# A minibinder for a Bradyrhizobium DNA ligase

The site on this ATP-dependent DNA ligase from Bradyrhizobium poses a problem of mixed chemistry. Its strands and loops present lysines, an arginine and acidic residues alongside small hydrophobic patches and exposed backbone. A binder has to cover the nonpolar surface while finding partners for the polar groups it shields from water. All structures and binding outcomes here are computed rather than measured, and may be mistaken.

Target sequence (possibly a single domain of the enzyme): MFEHAAKLNFEGIISKNAQAPYRSDRNEGWWKIKTVQKGKFPVIGFIKDPTGVAALYLGKREGKDLVYMGKVGTGWSRTVSSQIRKQLDTVVSPKSKLTKPIKKPKATWVEPMFFADVEYRDITSEGLLRQSSFKGLKRK

Starting minibinder: SYLEYLTARQLVNRVMRSDDVEEREALAELRRKRRNGEGSREEWRYVYRQLRYIGYDPDKVFRGAQ

Computed backbone of the complex, before any changes:
């Protein structure tokens, strides 16, 4: 397993081989392949899948505001997706709770009672999570 | 990038099931394929239907790419 000797890698220098396994190479991406950030964000909505969720919409509390932080669409098995859906169906809301609503026509909005643990690469200049992956759901 | 090898189904799934940046990239790839005449009539019928189902307006998505 390539990354077991992986260390805390650090952003500036990685081997050419380590560049390839983690993500598609982009801009200066191979210098950052092993950087993983972690966060816990309220779930503010989801996209339905026949048996679960196709994606989650995430927010972040900033003072009194609830700000959109992006979408996560991976990191769960089919079974976990179904479990997420069952939990989120208990807190469906007719309207987004974001301070500034977003246009996601197929979103099912929820009260921000559940928090998603996610891993991600970084945050764009627009404030959106990049390369996010779901790691767990917790009720507040 | 894996986008070079994606089918219509894979691209629509990325629009729906990935982060916002990857969603934009998948939409951009669909626009590129449309502009370049790639893809079968059946694939495009599927793409239009699925985009409408997930809440996009395909006429707006593909404006200027036809």
């Amino acid at each position: 397993m390539f990354e077991h000797a992986a260390k805390l890698n650090f952003e500036g220098i990685i081997s050419k081989n380590a560049q390839a396994p983690y993500r598609s190479d982009r801009n200066e991406g191979w210098w950052k392949i092993k950087t993983v950030q972690k966060g816990k964000f309220p779930v503010i909505g989801f996209i339905k899948d026949p048996t679960g969720v196709a994606a989650l919409y995430l927010g972040k509390r900033e003072g009194k505001d609830l700000v959109y932080m992006g979408k996560v669409g991976t990191g769960w098995s089919r079974t976990v997706s179904s479990q997420i859906r069952k939990q989120l169906d208990t807190v469906v809301s007719p309207k987004s709770k974001l301070t500034k609503p977003i246009k996601k026509p197929k979103a099912t909005w929820v009260e921000p009672m559940f928090f998603a643990d996610v891993e991600y690469r970084d945050i764009t200049s627009e404030g959106l999570l990049r390369q996010s992956s779901f790691k767990g759901l917790k009720r507040k | 990038s894996y986008l070079e090898y994606l089918t219509a189904r894979q691209l629509v799934n990325r629009v729906m099931r990935s982060d916002d940046v990857e969603e934009r990239e998948a939409l951009a790839e669909l626009r590129r394929k449309r502009r370049n005449g790639e893809g079968s009539r059946e694939e495009w019928r599927y793409v239009y239907r699925q985009l409408r189902y997930i809440g996009y307006d395909p006429d707006k998505v593909f404006r200027g790419a036809q």

The 66-residue binder meets the target with the end of helix 1, the following loop, the start of helix 2 and part of helix 3. Each mutant is made from the incumbent, the best design so far, and is compared with it.

## The binder's helices

The first mutant changes Glu23 to Pro and Ile54 to Met. Glu23, in helix 2, forms a salt bridge with target Lys71, while Ile54, in helix 3, grazes target Lys106. With both substitutions in place, the target is predicted to be engaged far worse than by the incumbent. No reliable binding pose emerges. Proline removes the charge and can disrupt a helix, which makes it the likelier cause, but the two effects cannot be separated.

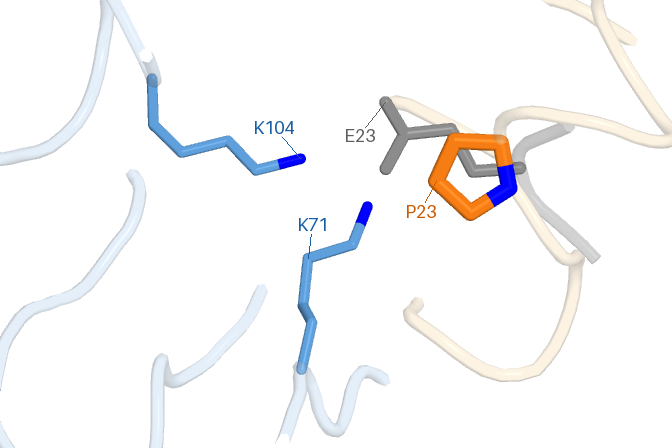
Glu23 to Pro, laid onto the earlier design's pose, with the old side chain in gray, the new one in orange and target Lys71 and Lys104 in blue. Dashes in these pictures mark polar contacts in a single prediction; some don't hold up in repeat predictions, and the text doesn't count them.

Ala8 to Val, in helix 1, comes together with Gln50 to Ile, in helix 3. Neither original residue has a steady contact with the target. With this pair, the binder is predicted to hold the target more firmly, and the mutant becomes the incumbent. The pose shifts, yet neither new side chain settles against the target. The contacts do not explain the gain, and neither substitution can be credited alone.

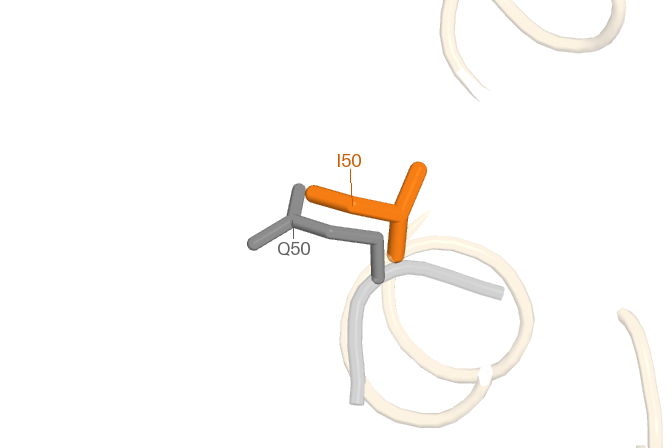
Gln50 to Ile, with the old binder laid onto the new pose and no target residue near enough to draw.

Arg24 to Trp replaces a helix 2 residue that pairs with target Glu126. The mutant is predicted to underperform the incumbent by a wide margin. The tryptophan rests on target Leu128, but the pose moves. Binder Met16 loses its backbone hydrogen bond to target Lys71, and binder Asp20 leaves target Gly70. A new hydrophobic contact apparently cannot repay the lost salt bridge and the disturbance nearby.

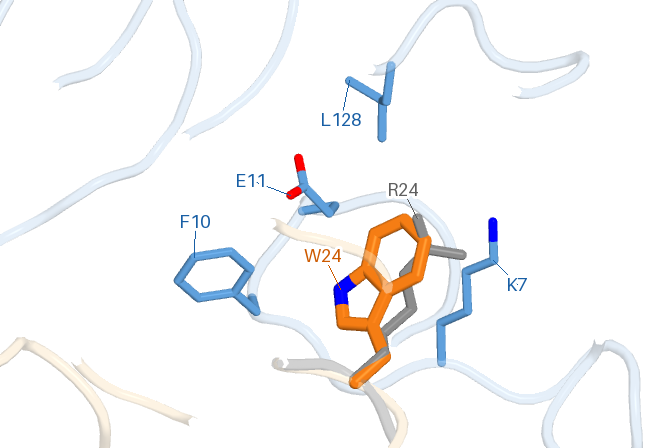
Arg24 to Trp, with the old binder laid onto the new pose, beside target Lys7, Phe10, Glu11 and Leu128.

Tyr53 to Met alters helix 3, where the tyrosine now hydrogen-bonds to the backbone of target Lys48. With methionine in place, the target is predicted to be engaged about as well as before, and the incumbent stays. In a shifted pose, Met53 only brushes target Ile47 and Lys106, suggesting that the tyrosine's hydrogen bond is dispensable.

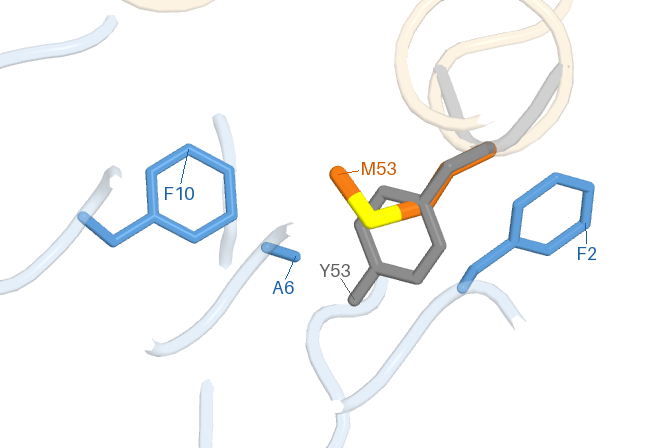
Tyr53 to Met, with the old binder laid onto the new pose, beside target Phe2, Ala6 and Phe10.

Arg14 to Ser changes a helix 1 residue with no lasting target contact. With serine, the binder is expected to hold the target less firmly. The pose shifts and Ser14 finds no partner either, so the contacts leave the loss unexplained. Serine's weaker preference for helices may contribute.

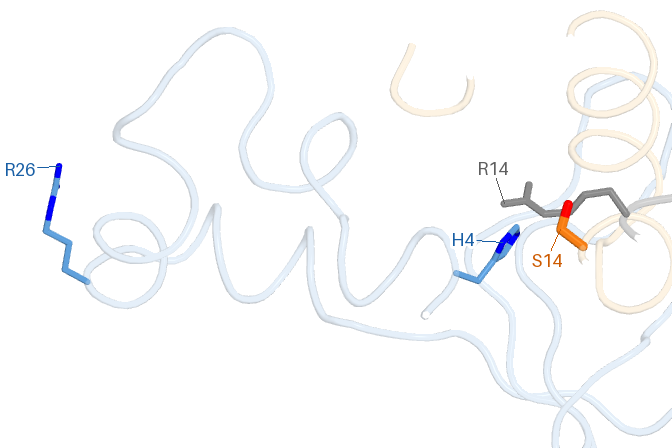
Arg14 to Ser, shown with target His4 and Arg26.

## The binder's loop and helix 2

Arg17 to Ser shortens a loop residue that forms a salt bridge with target Asp49 and lies against target Gly73. In the prediction, the mutant falls far behind the incumbent. Serine makes only glancing contact with target Gly73 and Thr74, the pose shifts, and binder Asp20 comes away from target Gly70. Serine probably lacks both the reach and the charge that Asp49 calls for.

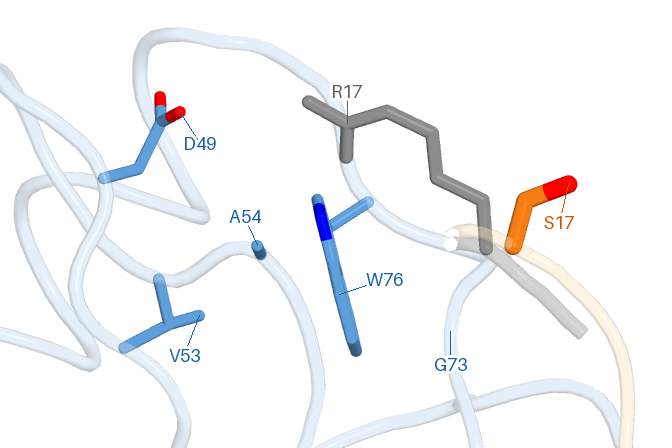
Arg17 to Ser, shown with target Asp49, Val53, Ala54, Gly73 and Trp76.

Val21 to Ile enlarges a helix 2 side chain that leans on target Arg130. With isoleucine in place, the target is predicted to be engaged better, and this mutant becomes the incumbent. The pose adjusts, and Ile21 sits against target Thr124 and Leu128. The extra carbon plausibly lets it cover this largely nonpolar patch more fully.

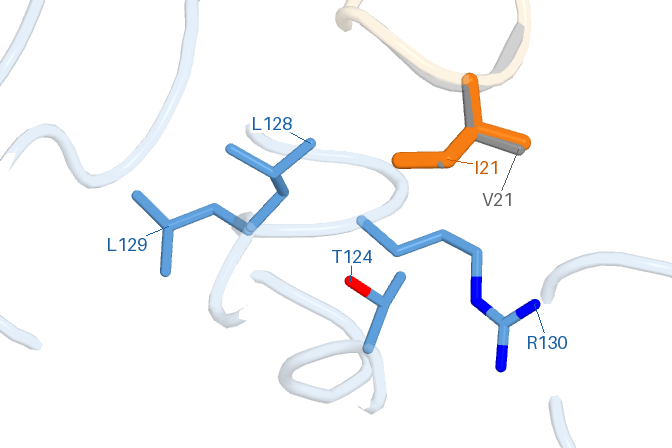
Val21 to Ile, shown with target Thr124, Leu128, Leu129 and Arg130.

Asp20 to Trp changes the start of helix 2. The aspartate hydrogen-bonds to target Tyr68 and the backbone of target Lys71, and nestles against target Tyr68, Gly70 and Leu128. With tryptophan, the binder is predicted to hold the target far less firmly. The model cannot place it with confidence. The large ring is unlikely to fit this space or replace the carboxylate's hydrogen bonds.

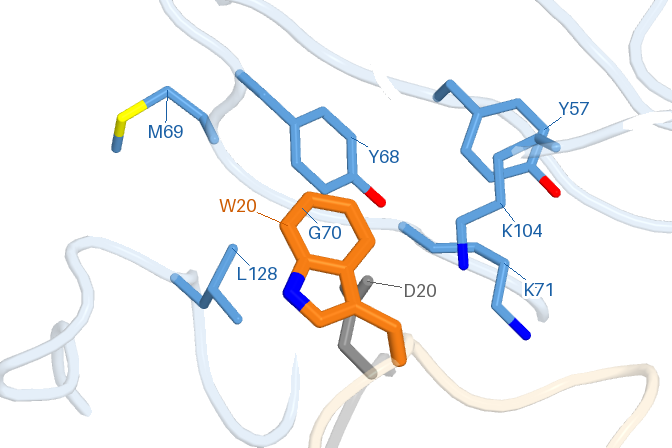
Asp20 to Trp, laid onto the earlier design's pose, among target Tyr57, Tyr68, Met69, Gly70, Lys71, Lys104 and Leu128.

Arg17 to Thr returns to the loop, where the arginine pairs with target Asp49 and now rests on target Ala54. The mutant's computed standing is far below the incumbent's. Threonine just skims target Gly73 and Thr74, and binder Met16 loses both its contact with target Ala54 and its backbone hydrogen bond to target Lys71. As with serine, a short neutral side chain seems to cost the salt bridge and loosen neighboring contacts.

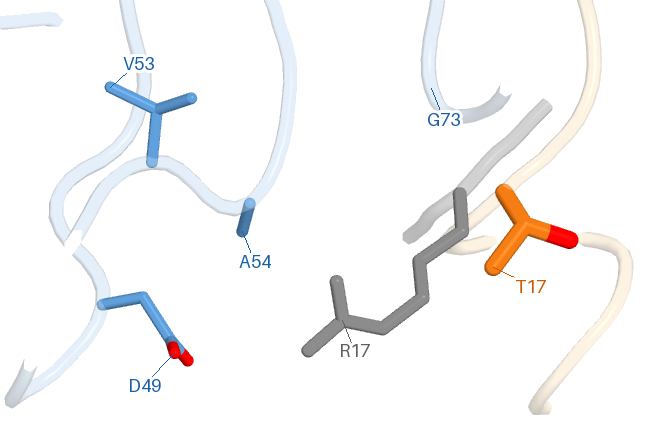
Arg17 to Thr, shown with target Asp49, Val53, Ala54 and Gly73.

Asp20 to Val puts a small hydrophobic residue where the aspartate bonds to target Tyr68 and the target Lys71 backbone. With valine in place, predicted engagement is far worse. No dependable pose is found. Since valine is close to aspartate in size, bulk alone seems not to be the issue, and the missing polar group is a likelier cause.

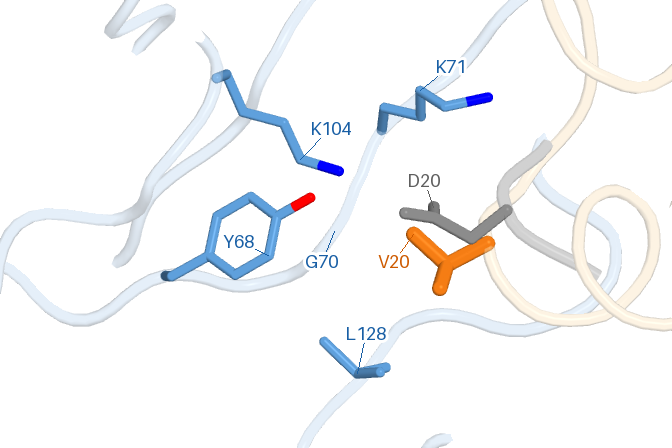
Asp20 to Val, shown with target Tyr68, Gly70, Lys71, Lys104 and Leu128.

Met16 to Glu and Arg17 to Asn together change the junction of helix 1 and the loop. Both original residues touch target Ala54. Met16 also makes a backbone hydrogen bond to target Lys71, and Arg17 pairs with target Asp49. With the pair, the binder is expected to hold the target far less firmly, and its placement becomes uncertain. Losing the arginine could account for this, given the serine and threonine mutants, so the effect of Glu16 is unknown.

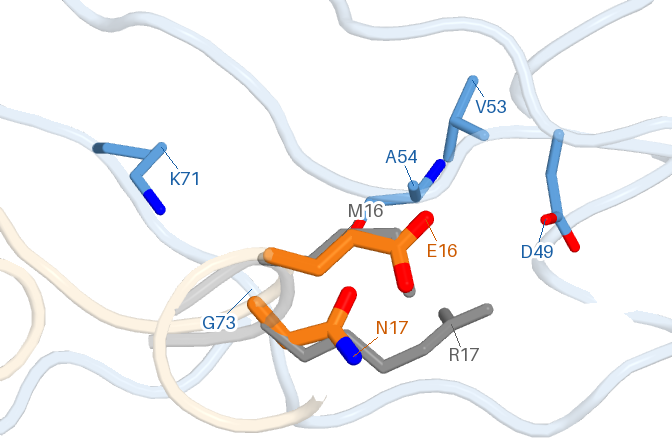
Met16 to Glu and Arg17 to Asn, laid onto the earlier design's pose, beside target Asp49, Val53, Ala54, Lys71 and Gly73.

Ala26 to Pro changes a helix 2 residue that makes no steady target contact. The mutant is predicted to underperform the incumbent badly, and no trustworthy pose results. Proline cannot donate a backbone hydrogen bond, so it probably distorts the helix that presents binder Asp20, Ile21, Glu23 and Arg24.

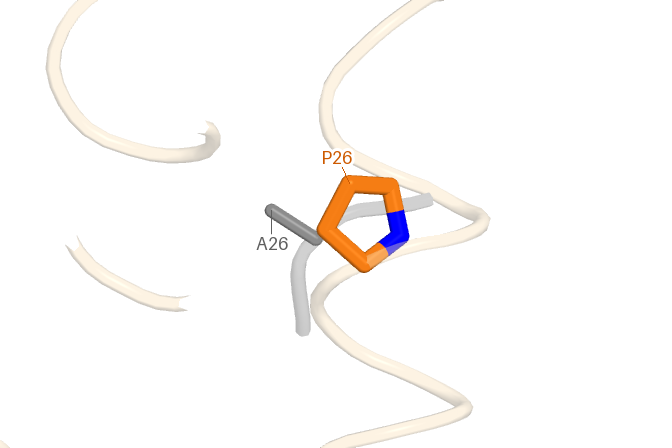
Ala26 to Pro, with no target residue close enough to draw.

Asp20 to Asn keeps the shape of the side chain that bonds to target Tyr68 and the target Lys71 backbone, but removes its charge. With asparagine in place, the target is predicted to be engaged far worse. Again the binder has no convincing pose. Together with tryptophan and valine, this points to a need for the carboxylate itself, which accepts hydrogen bonds on both oxygens and complements the nearby target lysines.

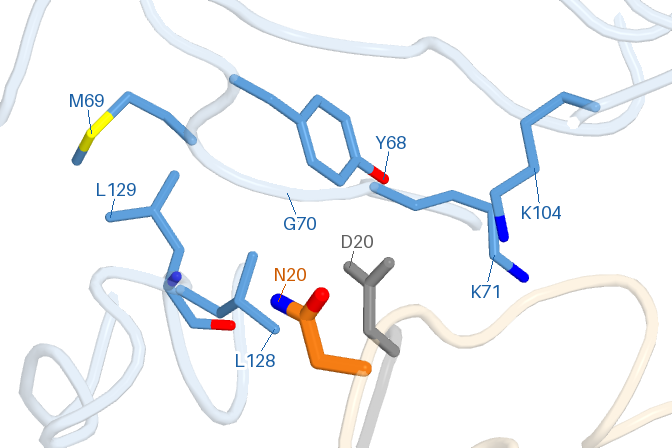
Asp20 to Asn, laid onto the earlier design's pose, among target Tyr68, Met69, Gly70, Lys71, Lys104, Leu128 and Leu129.

Glu23 to Asp keeps the charge that pairs with target Lys71 but shortens the side chain by one carbon. With aspartate, the binder's predicted hold is far weaker, and the model settles on no reliable pose. Aspartate may fall short of the lysine, and it also favors helices less than glutamate. Either problem would apply to the earlier proline as well.

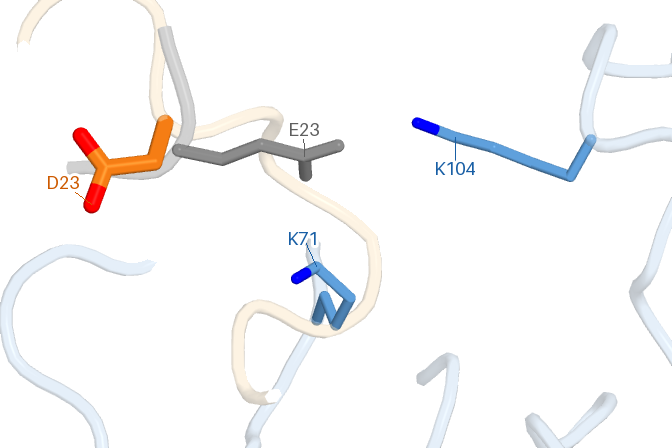
Glu23 to Asp, laid onto the earlier design's pose, beside target Lys71 and Lys104.

Ile21 to Glu puts a charge where the isoleucine covers target Thr124 and Leu128. The mutant is predicted to rank far below the incumbent. Glu21 does form a salt bridge with target Arg130, and binder Tyr53 and Ile54 gain contacts with target Pro50 and Ile47 respectively, while binder Arg17 leaves target Ala54. The ion pair appears to be worth less than the hydrophobic contact it replaces.

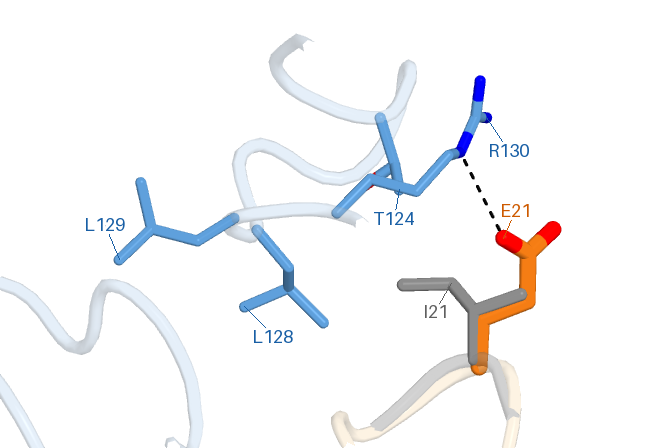
Ile21 to Glu, shown with target Thr124, Leu128, Leu129 and Arg130.

## Helix 3 and the loop

Ile54 to Tyr enlarges a helix 3 residue that only brushes target Ile47 and Lys106. With tyrosine in place, the target is predicted to be engaged better, and the mutant becomes the incumbent. Tyr54 lies against target Ile47 and Ala54 and hydrogen-bonds to target Asp49. A ring tipped with a hydroxyl seems well suited to a hydrophobic patch bordered by an acid.

Other contacts rearrange and may share in the gain. Binder Asp20 gains a salt bridge with target Lys104, and binder Tyr56 meets target Pro105. Binder Tyr53 trades its bond to the target Lys48 backbone for a backbone hydrogen bond with target Lys106. Binder Met16 leaves target Ala54, and binder Ser18 loses its backbone bond to target Lys71.

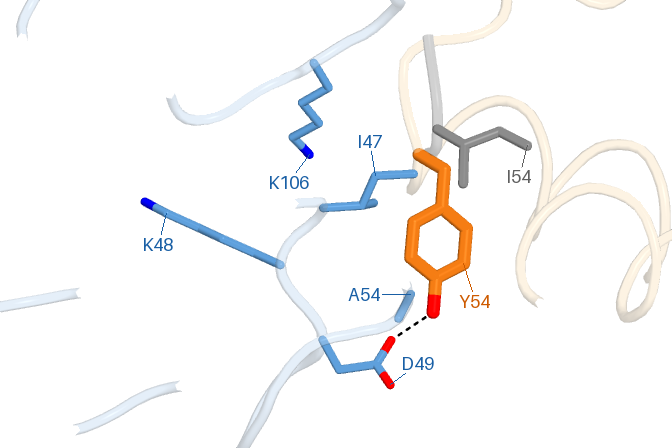
Ile54 to Tyr, shown with target Ile47, Lys48, Asp49, Ala54 and Lys106.

Asp19 to Leu replaces a loop residue that hydrogen-bonds to the backbone of target Gln131. With leucine, the binder is predicted to hold the target far less firmly, and no credible pose remains. Leucine's side chain cannot make that bond. An aspartate just before a helix often caps it too, so the loop's shape may also suffer.

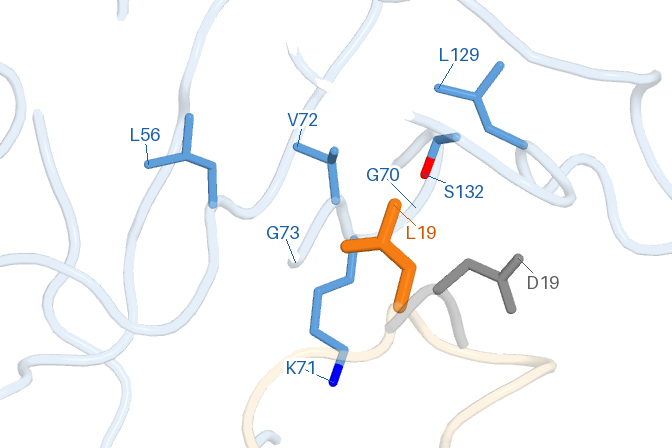
Asp19 to Leu, laid onto the earlier design's pose, among target Leu56, Gly70, Lys71, Val72, Gly73, Leu129 and Ser132.

## The whole interface

The best design carries Ala8 to Val, Val21 to Ile, Gln50 to Ile and Ile54 to Tyr. It is predicted to bind far better than the starting design, with a confidently modelled interface.

Final minibinder: SYLEYLTVRQLVNRVMRSDDIEEREALAELRRKRRNGEGSREEWRYVYRILRYYGYDPDKVFRGAQ

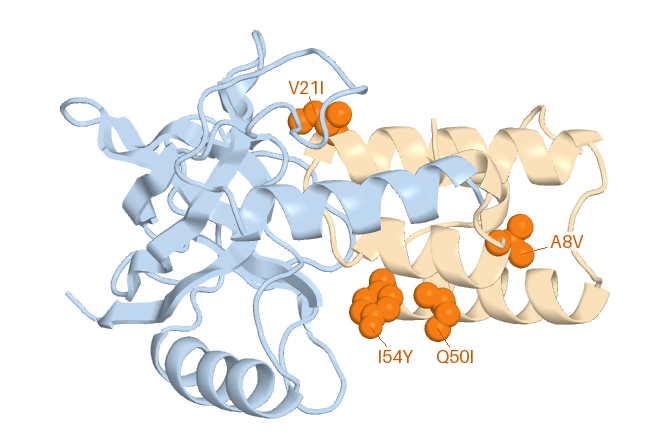
The final complex, with the target in pale blue, the binder in pale orange and side chains that differ from the start as orange spheres.

The predictions favor a charged core in the binder's loop and helix 2. Arg17 pairs with target Asp49, and Asp19 bonds to the target Gln131 backbone. Asp20 engages target Tyr68, Lys104 and the Lys71 backbone, while Glu23 pairs with target Lys71 and Arg24 with target Glu126. The backbone of binder Val15 and Met16 also bonds to target Lys71.

Around this core, they favor a branched hydrophobic side chain at binder position 21, over target Thr124 and Leu128, and a tyrosine at binder position 54, reaching target Ile47, Ala54 and Asp49. Binder position 53 tolerates methionine as well as tyrosine. Val8 and Ile50 are favored as a pair, and Arg14 over serine, for reasons the contacts do not show.

The predictions argue against proline within helix 2, an acid at binder position 21, and shortening or neutralizing the core's charged side chains, even by steps as small as Asp20 to Asn or Glu23 to Asp.